User: What surface does this minibinder cover on its target, an NR LBD domain-containing protein from Pterygota?

Target: MSTLVSNTDGAKDNDKVSITCRVSIEPNSIESILCEAIKLEYEAYSSIAQCHSNSRELNDAERAKLNELIVANKALVTPLDDELNSLIGNDYKFRSLLQGNPQQALEADPALVDVINLTAVVIRRLIKMAKKINAFKNMCQEDQVALLKGGCTEIMLLRSAMNYDPTKQTWKIPHSRETFNLNVDILKLAKGNVYQEHERFINTFDLKWRSDENIILILCAITLFTPDRPRVVHQDVIKLEQNAYYYLLRRYLESIYPGCEAKSTFLKLIQKIAELHKFNEELINVYLDVNPSQVEPLLIEIFDLKH

Starting binder: MTKELLDDYKEQFLRIVFRELDGDDDDGDEELKRFIRSLSRVLNDDDVDDDEKRAVRGFVFLLFFNVFLFFFPP

Modelled complex:
Amino acid sequence: MSTLVSNTDGAKDNDKVSITCRVSIEPNSIESILCEAIKLEYEAYSSIAQCHSNSRELNDAERAKLNELIVANKALVTPLDDELNSLIGNDYKFRSLLQGNPQQALEADPALVDVINLTAVVIRRLIKMAKKINAFKNMCQEDQVALLKGGCTEIMLLRSAMNYDPTKQTWKIPHSRETFNLNVDILKLAKGNVYQEHERFINTFDLKWRSDENIILILCAITLFTPDRPRVVHQDVIKLEQNAYYYLLRRYLESIYPGCEAKSTFLKLIQKIAELHKFNEELINVYLDVNPSQVEPLLIEIFDLKH
Amino acid sequence: MTKELLDDYKEQFLRIVFRELDGDDDDGDEELKRFIRSLSRVLNDDDVDDDEKRAVRGFVFLLFFNVFLFFFPP
Repeated sequence: MSTLVSNTDGAKDNDKVSITCRVSIEPNSIESILCEAIKLEYEAYSSIAQCHSNSRELNDAERAKLNELIVANKALVTPLDDELNSLIGNDYKFRSLLQGNPQQALEADPALVDVINLTAVVIRRLIKMAKKINAFKNMCQEDQVALLKGGCTEIMLLRSAMNYDPTKQTWKIPHSRETFNLNVDILKLAKGNVYQEHERFINTFDLKWRSDENIILILCAITLFTPDRPRVVHQDVIKLEQNAYYYLLRRYLESIYPGCEAKSTFLKLIQKIAELHKFNEELINVYLDVNPSQVEPLLIEIFDLKH
Repeated sequence: MTKELLDDYKEQFLRIVFRELDGDDDDGDEELKRFIRSLSRVLNDDDVDDDEKRAVRGFVFLLFFNVFLFFFPP
């Protein structure tokens, strides 16, 4: 009865590991990711498997790795009021430039200055967060730059899914005492229907999952450690770290869902990462097709939120 | 070719912020100001190649999008 099934399982286990190691040659494909996830599942099961409830809880190493992400995330979520107040406190300087001549080609565009300075605040925090992750901190700077250049928008897309409110169609600037309402209609000005694709990405992201900060943090780590980014030098090291985060995701899901639901959720989240990469690639074409006459009004609209 | 120019602007910007965070000199703020001036010059100089202007516009819109994505309502 179970002996016959056990013999089949034993053969399949051996064959699956062997097939996974030999057949999946296409790096970073969905099939490759699934094969690595299956291999990691078999390795975890065979090494210290306990068929009881203790095997579902995260062990100390897994808990420490997740906690590393939780601590790193604090660098991103700390209130921005001091840096925003510094930018806002220079409003008279920027308004004085706007009163003069908006076509001041010989001077920096005030809206351009605001966009770049605000983005520098964001990127500064993203780098600080990433450097709290030991595997990233210990990388050479060339790989650090390559991973963030390729991944920062995708990480921000994942984080946007936690806080999107489709009923209001507006975005507020969090972590600030001043309320900015950034109108998502600005995304509709871009060619390629970026607003609708962004909404689709979020709406097909199950609320149960996108409201779980631990899921989002692990997905962000998987995205950060994407080994096939352009100009990456040490792909093998980055791939090993990414696989460790795939394993952590699987283990975390097992700790909160029954085994069948955990596996189904894991596969759907891997699919979401693939959709994320595809969406980010499409965005590059949108960036390059932006109508030049629309850029300056967009810059002004963004900073027209105060009274 | 404009995609490569956009990637170059992204990398320049990131490296400026990385140098600022290393904190061993205060030239990082001045370096960012120089970068901003160079972008403004490209956008406003009639002699600059249209592909380079397009890459700068694309880079600015990319920065906009990342700002939107980062500042989500709680």

Expert: The binder's first helix lies along a hydrophobic patch around target Ile123, Ile127 and Val145, bordered by charged residues. Its second helix touches target Ile116, while its third and the tail spread aromatic side chains over a largely nonpolar surface including target Met156, Trp171 and Tyr287. All structures and binding effects here are computed and would need testing by experiment.

User: What does Lys10→Glu + Phe13→Tyr + Arg54→Gln do to the binder?

Expert: Binder Lys10 and Arg54 hydrogen-bond to the target backbone at Lys149 and Leu288, and Phe13 touches target Thr119, Ala120 and Ile123. Computed binding is about level, so the start remains the working design. Glu10 loses its hydrogen bond, while Tyr13 bonds to the target backbone at Ile116 and Ala120, and Gln54 at Leu288 and Val290. Gains and losses may cancel.

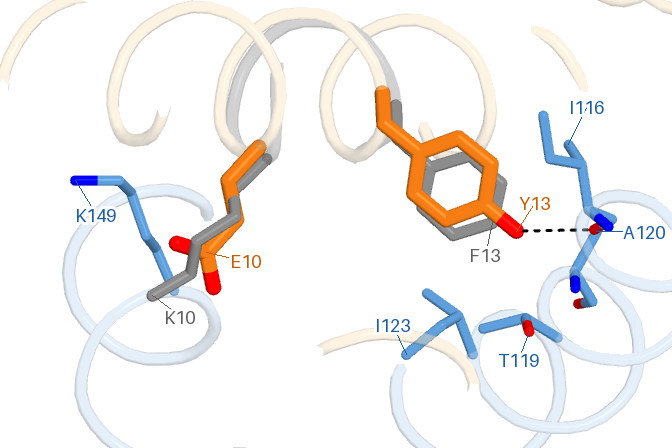
Phe13→Tyr and Lys10→Glu, with old side chains gray, new ones orange, and target residues including Ile116, Ala120 and Lys149 blue. Throughout, dashed lines are the polar contacts of just the one model drawn; only those that persist from model to model count as bonds in the text.

User: And Pro73→Gln?

Expert: This tail proline rests against target Trp171. The change is computed to be neutral and is not kept. Glutamine hydrogen-bonds to target Arg159 instead, apparently an even trade.

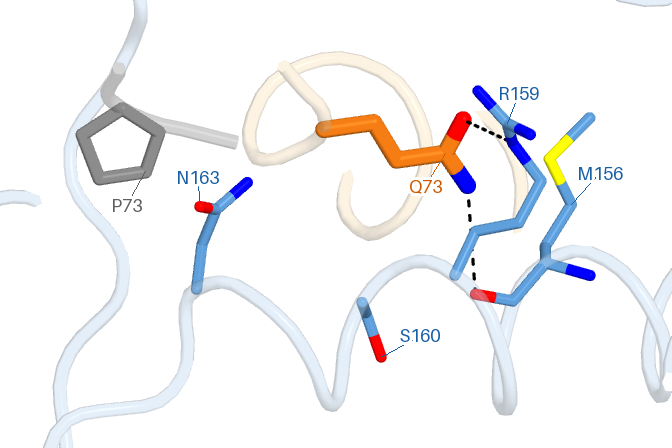
Pro73→Gln near target Arg159 and Asn163, with the old binder overlaid on the new pose.

User: What about Phe65→Leu?

Expert: This third-helix ring sits among target Thr153, Leu157, Leu187, Leu283 and Tyr287. Computed binding goes down. Of those, leucine reaches only Tyr287, suggesting that the site needs bulk as well as hydrophobicity.

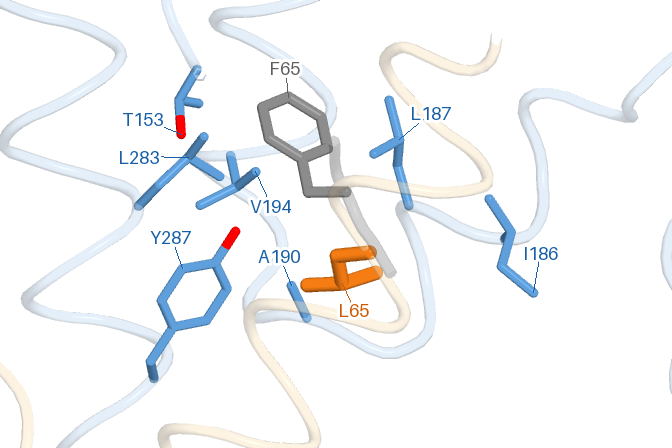
Phe65→Leu among target Thr153, Leu187, Leu283 and Tyr287.

User: How does Glu11→Arg fare?

Expert: Glu11, in the first helix, forms salt bridges with target Lys149 and Arg231, despite lying near target Glu142. The change is computed to be strongly unfavorable. Both bridges vanish and the new arginine lies against target Arg231, probably replacing attraction with repulsion.

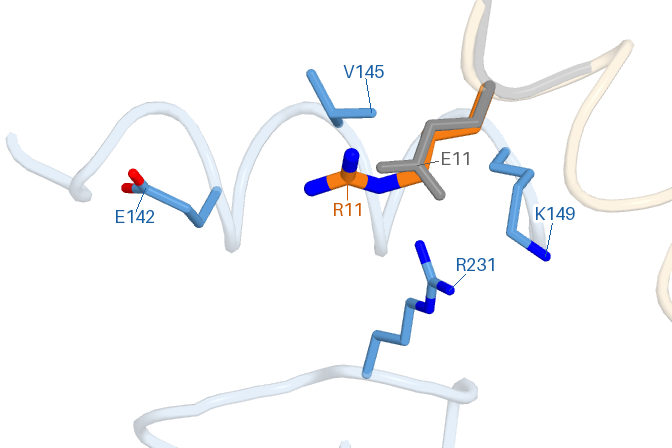
Glu11→Arg beside target Glu142, Lys149 and Arg231.

User: What happens with Leu32→Ile + Asn66→Asp + Phe70→Val?

Expert: Second-helix Leu32 touches target Ile116. In the third helix, Asn66 hydrogen-bonds to target Thr153, and Phe70 contacts target Leu76, Leu80, Val122 and Met156. Computed binding goes down. Ile32 only grazes the target, Asp66 keeps the bond, and Val70 retains just target Met156. Losing the ring is a plausible cause, though the trial does not isolate it.

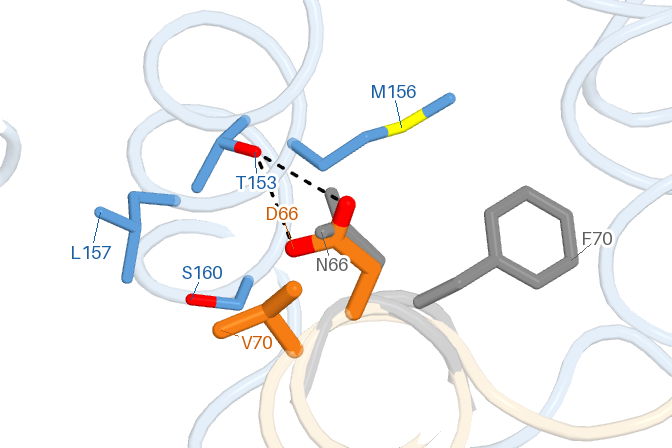
Phe70→Val and Asn66→Asp near target Thr153 and Met156, with the old binder overlaid on the new pose.

User: And Thr2→Val + Leu32→Thr + Phe71→Glu?

Expert: Thr2 touches target Leu288, Leu32 meets target Ile116, and Phe71, ending the third helix, nestles among target Leu80, Leu118, Val122, Ile173 and Pro174. The set is computed to be unfavorable. Val2 keeps its contact, Thr32 makes little, and Glu71 turns to target Arg159 and Asn163. Its salt bridge with that arginine may not repay the lost hydrophobic packing.

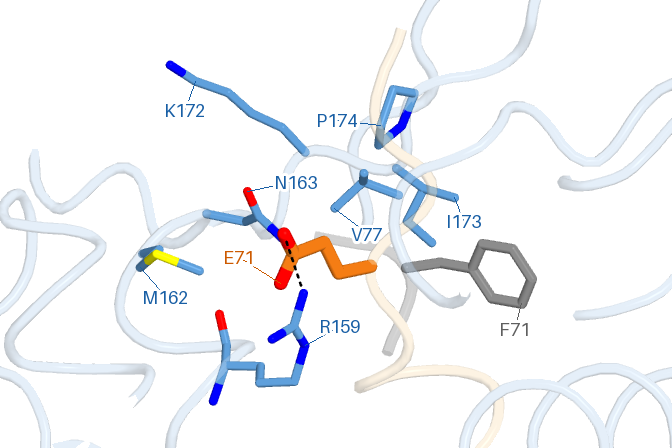
Phe71→Glu near target Arg159, Asn163 and Ile173.

User: What of Leu32→Glu + Leu62→Val + Phe71→Tyr?

Expert: Leu32 touches target Ile116, third-helix Leu62 touches target Tyr287, and Phe71 occupies that same nonpolar cluster. Computed binding goes down sharply. Glu32 pairs with target Arg124 and Val62 keeps its neighbor, but Tyr71 holds only target Ile173 and Pro174. Binder Phe72 also loses target Ser160 and Trp171. Reduced packing may be responsible, but no single change can be blamed.

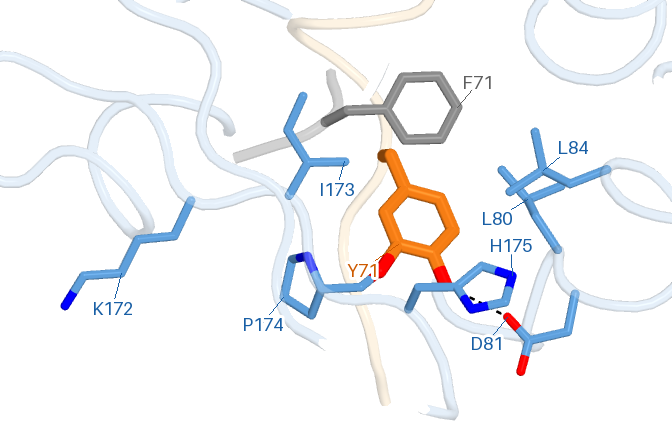
Phe71→Tyr beside target Leu80, Ile173 and Pro174.

User: What does Leu63→Ser do?

Expert: Leu63, in the third helix, lies against target Ile116 and Thr119. Computed binding goes up, and this becomes the working design. Ser63 still touches target Thr119 and forms a backbone hydrogen bond with it, while binder Leu39 and Phe59 now reach target Ile116. The smaller side chain may let its neighbors settle closer.

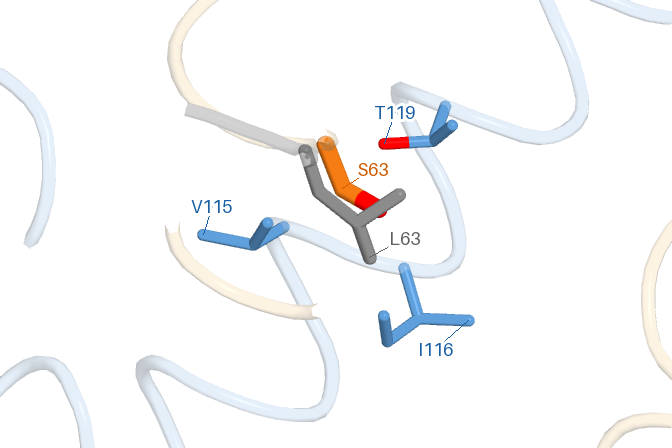
Leu63→Ser beside target Val115, Ile116 and Thr119.

User: How about Leu39→Lys + Phe71→Val + Phe72→Trp?

Expert: In the working design, second-helix Leu39 contacts target Leu112 and Ile116, Phe71 contacts target Leu80, and tail residue Phe72 brushes target Trp171 and Pro174. The combination is computed to be strongly unfavorable. Lys39 has no stable partner, Val71 shifts to target Asn163, and Trp72 meets target Val77. Giving up nonpolar contacts in two places probably contributes.

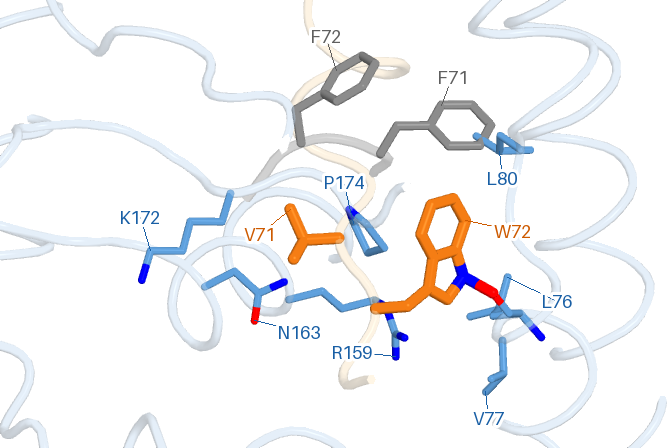
Phe72→Trp and Phe71→Val near target Val77, Leu80 and Asn163, with the old binder overlaid on the new pose.

User: And Leu6→Asn + Leu32→Asn + Phe72→Leu?

Expert: First-helix Leu6 rests on target Leu288, while binder Leu32 and Phe72 make only glancing contact. Computed binding goes down steeply. Asn6 still touches target Leu288, Asn32 hydrogen-bonds to target Asn117, and Leu72 skims target Arg159 and Asn163. Binder Lys10, Phe13 and Phe61 lose contacts, but these shifts do not clearly explain so large a drop.

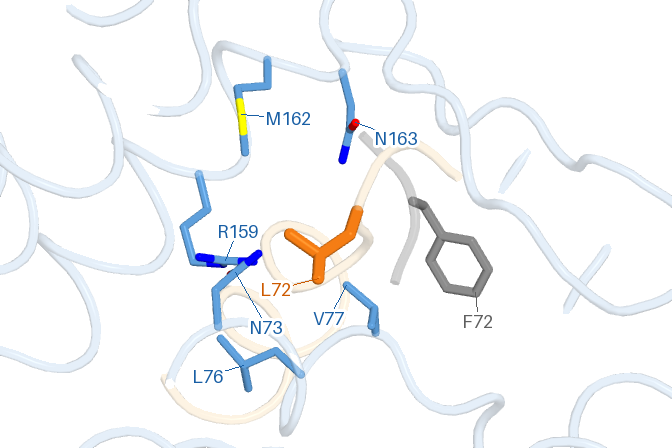
Phe72→Leu near target Arg159 and Asn163, with the old binder overlaid on the new pose.

User: What comes of Lys3→Arg + Glu11→Trp + Phe18→Pro?

Expert: All sit in the first helix. Lys3 contacts target Ile284 and Asn285, Glu11 bridges target Lys149 and Arg231, and Phe18 fills a patch including target Ile127, Val145 and Leu148. The set is computed to be strongly unfavorable. No reliable bound arrangement emerges, so the new contacts are unknown. Tryptophan cannot form those salt bridges, and proline may distort the helix as well as emptying the patch.

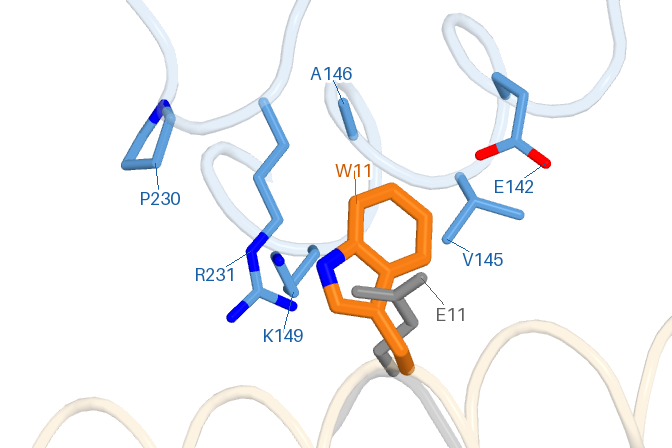
Glu11→Trp near target Lys149 and Arg231, with the variant overlaid on the earlier design's pose.

User: What about Lys53→Met?

Expert: Third-helix Lys53 has no lasting contact with the target. Computed binding stays about the same, and the change is not kept. Methionine finds no partner either, which likely explains the result.

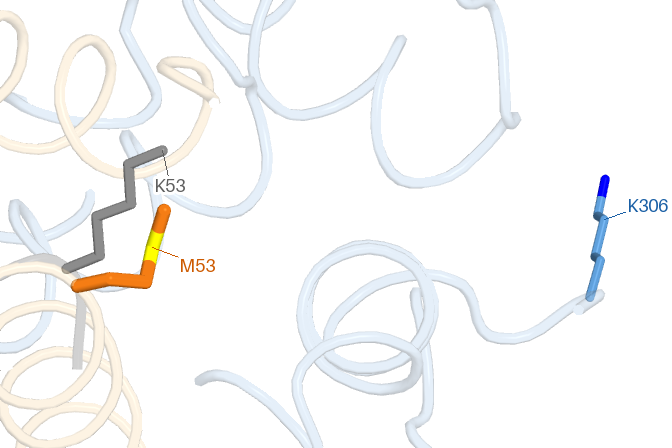
Lys53→Met with target Lys306.

User: How does Lys10→Asn + Leu32→His + Val67→Ala turn out?

Expert: Lys10 bonds to the backbone of target Lys149, Leu32 grazes the area around target Ile116, and third-helix Val67 touches target Leu118 and Thr119. Computed binding goes down. Asn10 loses the bond, His32 gains one to target Asn117, and Ala67 keeps only target Leu118. The same bond disappears in the neutral first trial, so the smaller alanine may matter more, though this is uncertain.

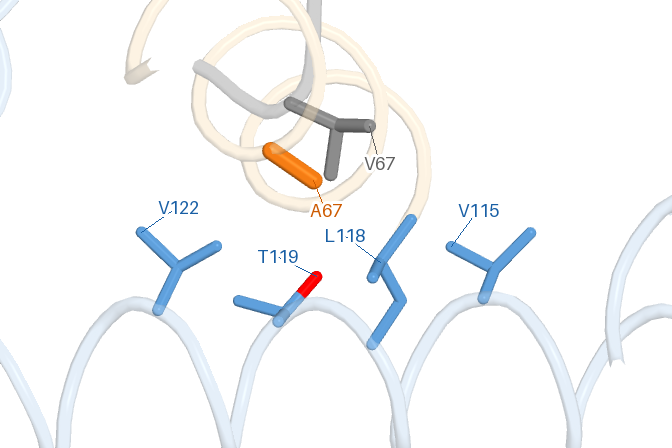
Val67→Ala beside target Leu118 and Thr119.

User: And Lys3→Tyr?

Expert: Lys3 touches target Ile284 and hydrogen-bonds to target Asn285. The change is computed to be neutral, leaving the working design as it is. Tyrosine preserves both interactions and adds target Leu288, apparently to little benefit.

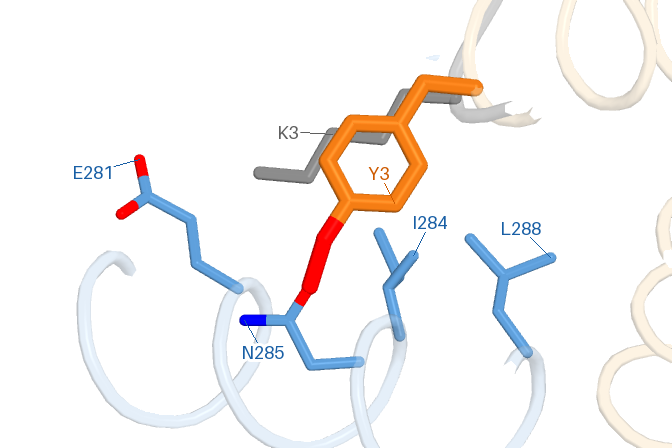
Lys3→Tyr beside target Ile284, Asn285 and Leu288.

User: What happens with Lys33→Ala + Leu62→Trp + Phe68→Tyr?

Expert: Second-helix Lys33 has no stable partner, Leu62 now only brushes target Leu283 and Tyr287, and third-helix Phe68 touches target Asn183. The set is computed to be favorable and joins the working design. Trp62 lies against target Cys152 and Tyr287 and hydrogen-bonds to target Thr153. Tyr68 sits among target Trp171, Val184, Leu187 and Tyr195 and bonds to target His198. Ala33 just grazes target Phe94 and Leu97. Rings that combine packing with a hydrogen bond plausibly help, although their separate contributions are unknown.

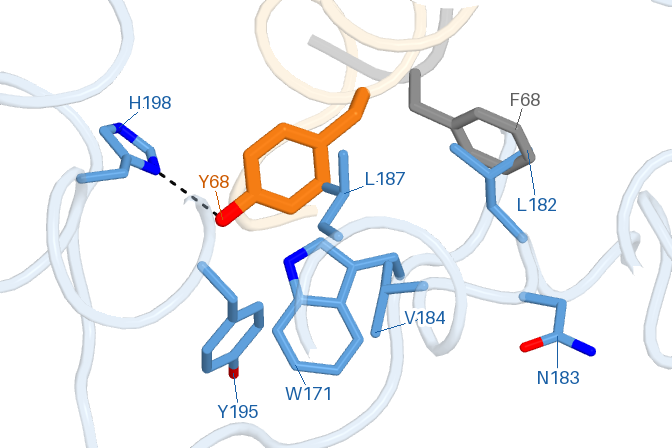
Phe68→Tyr among target Trp171, Leu187, Tyr195 and His198.

User: What about Ala33→Ile + Phe64→Tyr + Pro73→Ile?

Expert: Ala33 skims target Phe94 and Leu97, third-helix Phe64 contacts target Ile186, Leu187 and Ile302, and Pro73 now lies along target Asn163 to Asp165. Computed binding is about unchanged, so the set is not kept. Ile33 engages its neighbors more fully, Tyr64 adds packing and a bond to the backbone of target Asn183, and Ile73 moves to target Arg159. The contacts do not explain the lack of gain.

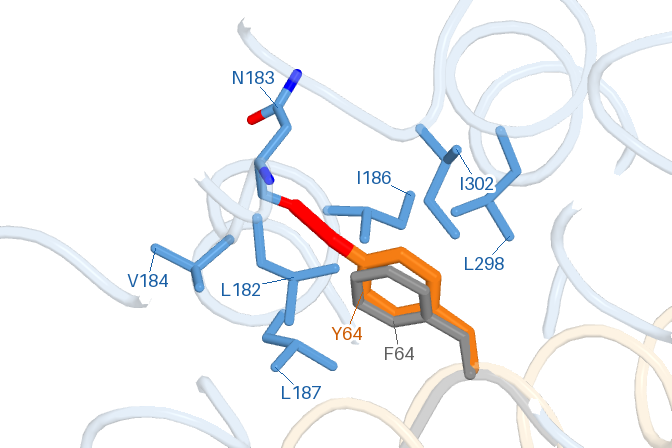
Phe64→Tyr among target Asn183, Ile186, Leu187 and Ile302.

User: Which design is best overall, and what does this target want?

Expert: The best carries Lys33→Ala + Leu62→Trp + Leu63→Ser + Phe68→Tyr. Its computed binding is far better than the start's, and its interface is predicted with confidence.

Final binder: MTKELLDDYKEQFLRIVFRELDGDDDDGDEELARFIRSLSRVLNDDDVDDDEKRAVRGFVFWSFFNVYLFFFPP

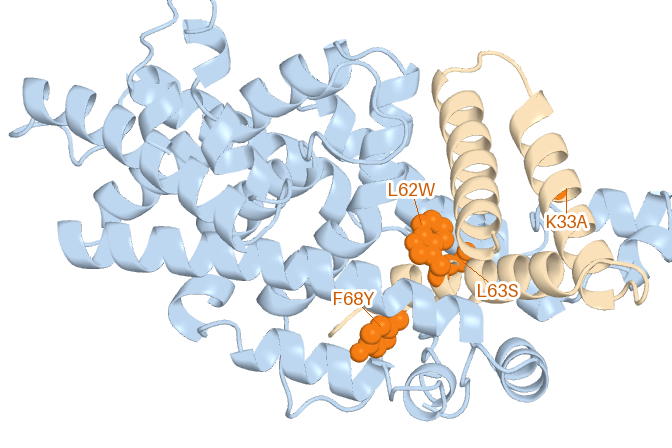
The final complex, with the target pale blue, the binder pale orange, and side chains that differ from the start as orange spheres.

The predictions favor an aromatic third helix on the binder. That means a large ring at position 65 and, judging from combined changes, phenylalanines at 70 and 71 and hydrogen-bonding rings at 62 and 68, facing target Thr153 and His198. Bulk does not help everywhere, since serine is preferred over leucine at binder position 63.

In the first helix, they favor an acidic residue at 11, between target Lys149 and Arg231. Binder Phe13 and Phe18 cover the hydrophobic patch, though neither is tested alone. Binder positions 3, 53 and 73 tolerate the single changes tried.

They argue against a positive charge at binder position 11 or a smaller side chain at 65. Less directly, they also disfavor proline within the first helix, and shrinking or adding polarity to the nonpolar side chains at 39, 67, 70 and 71.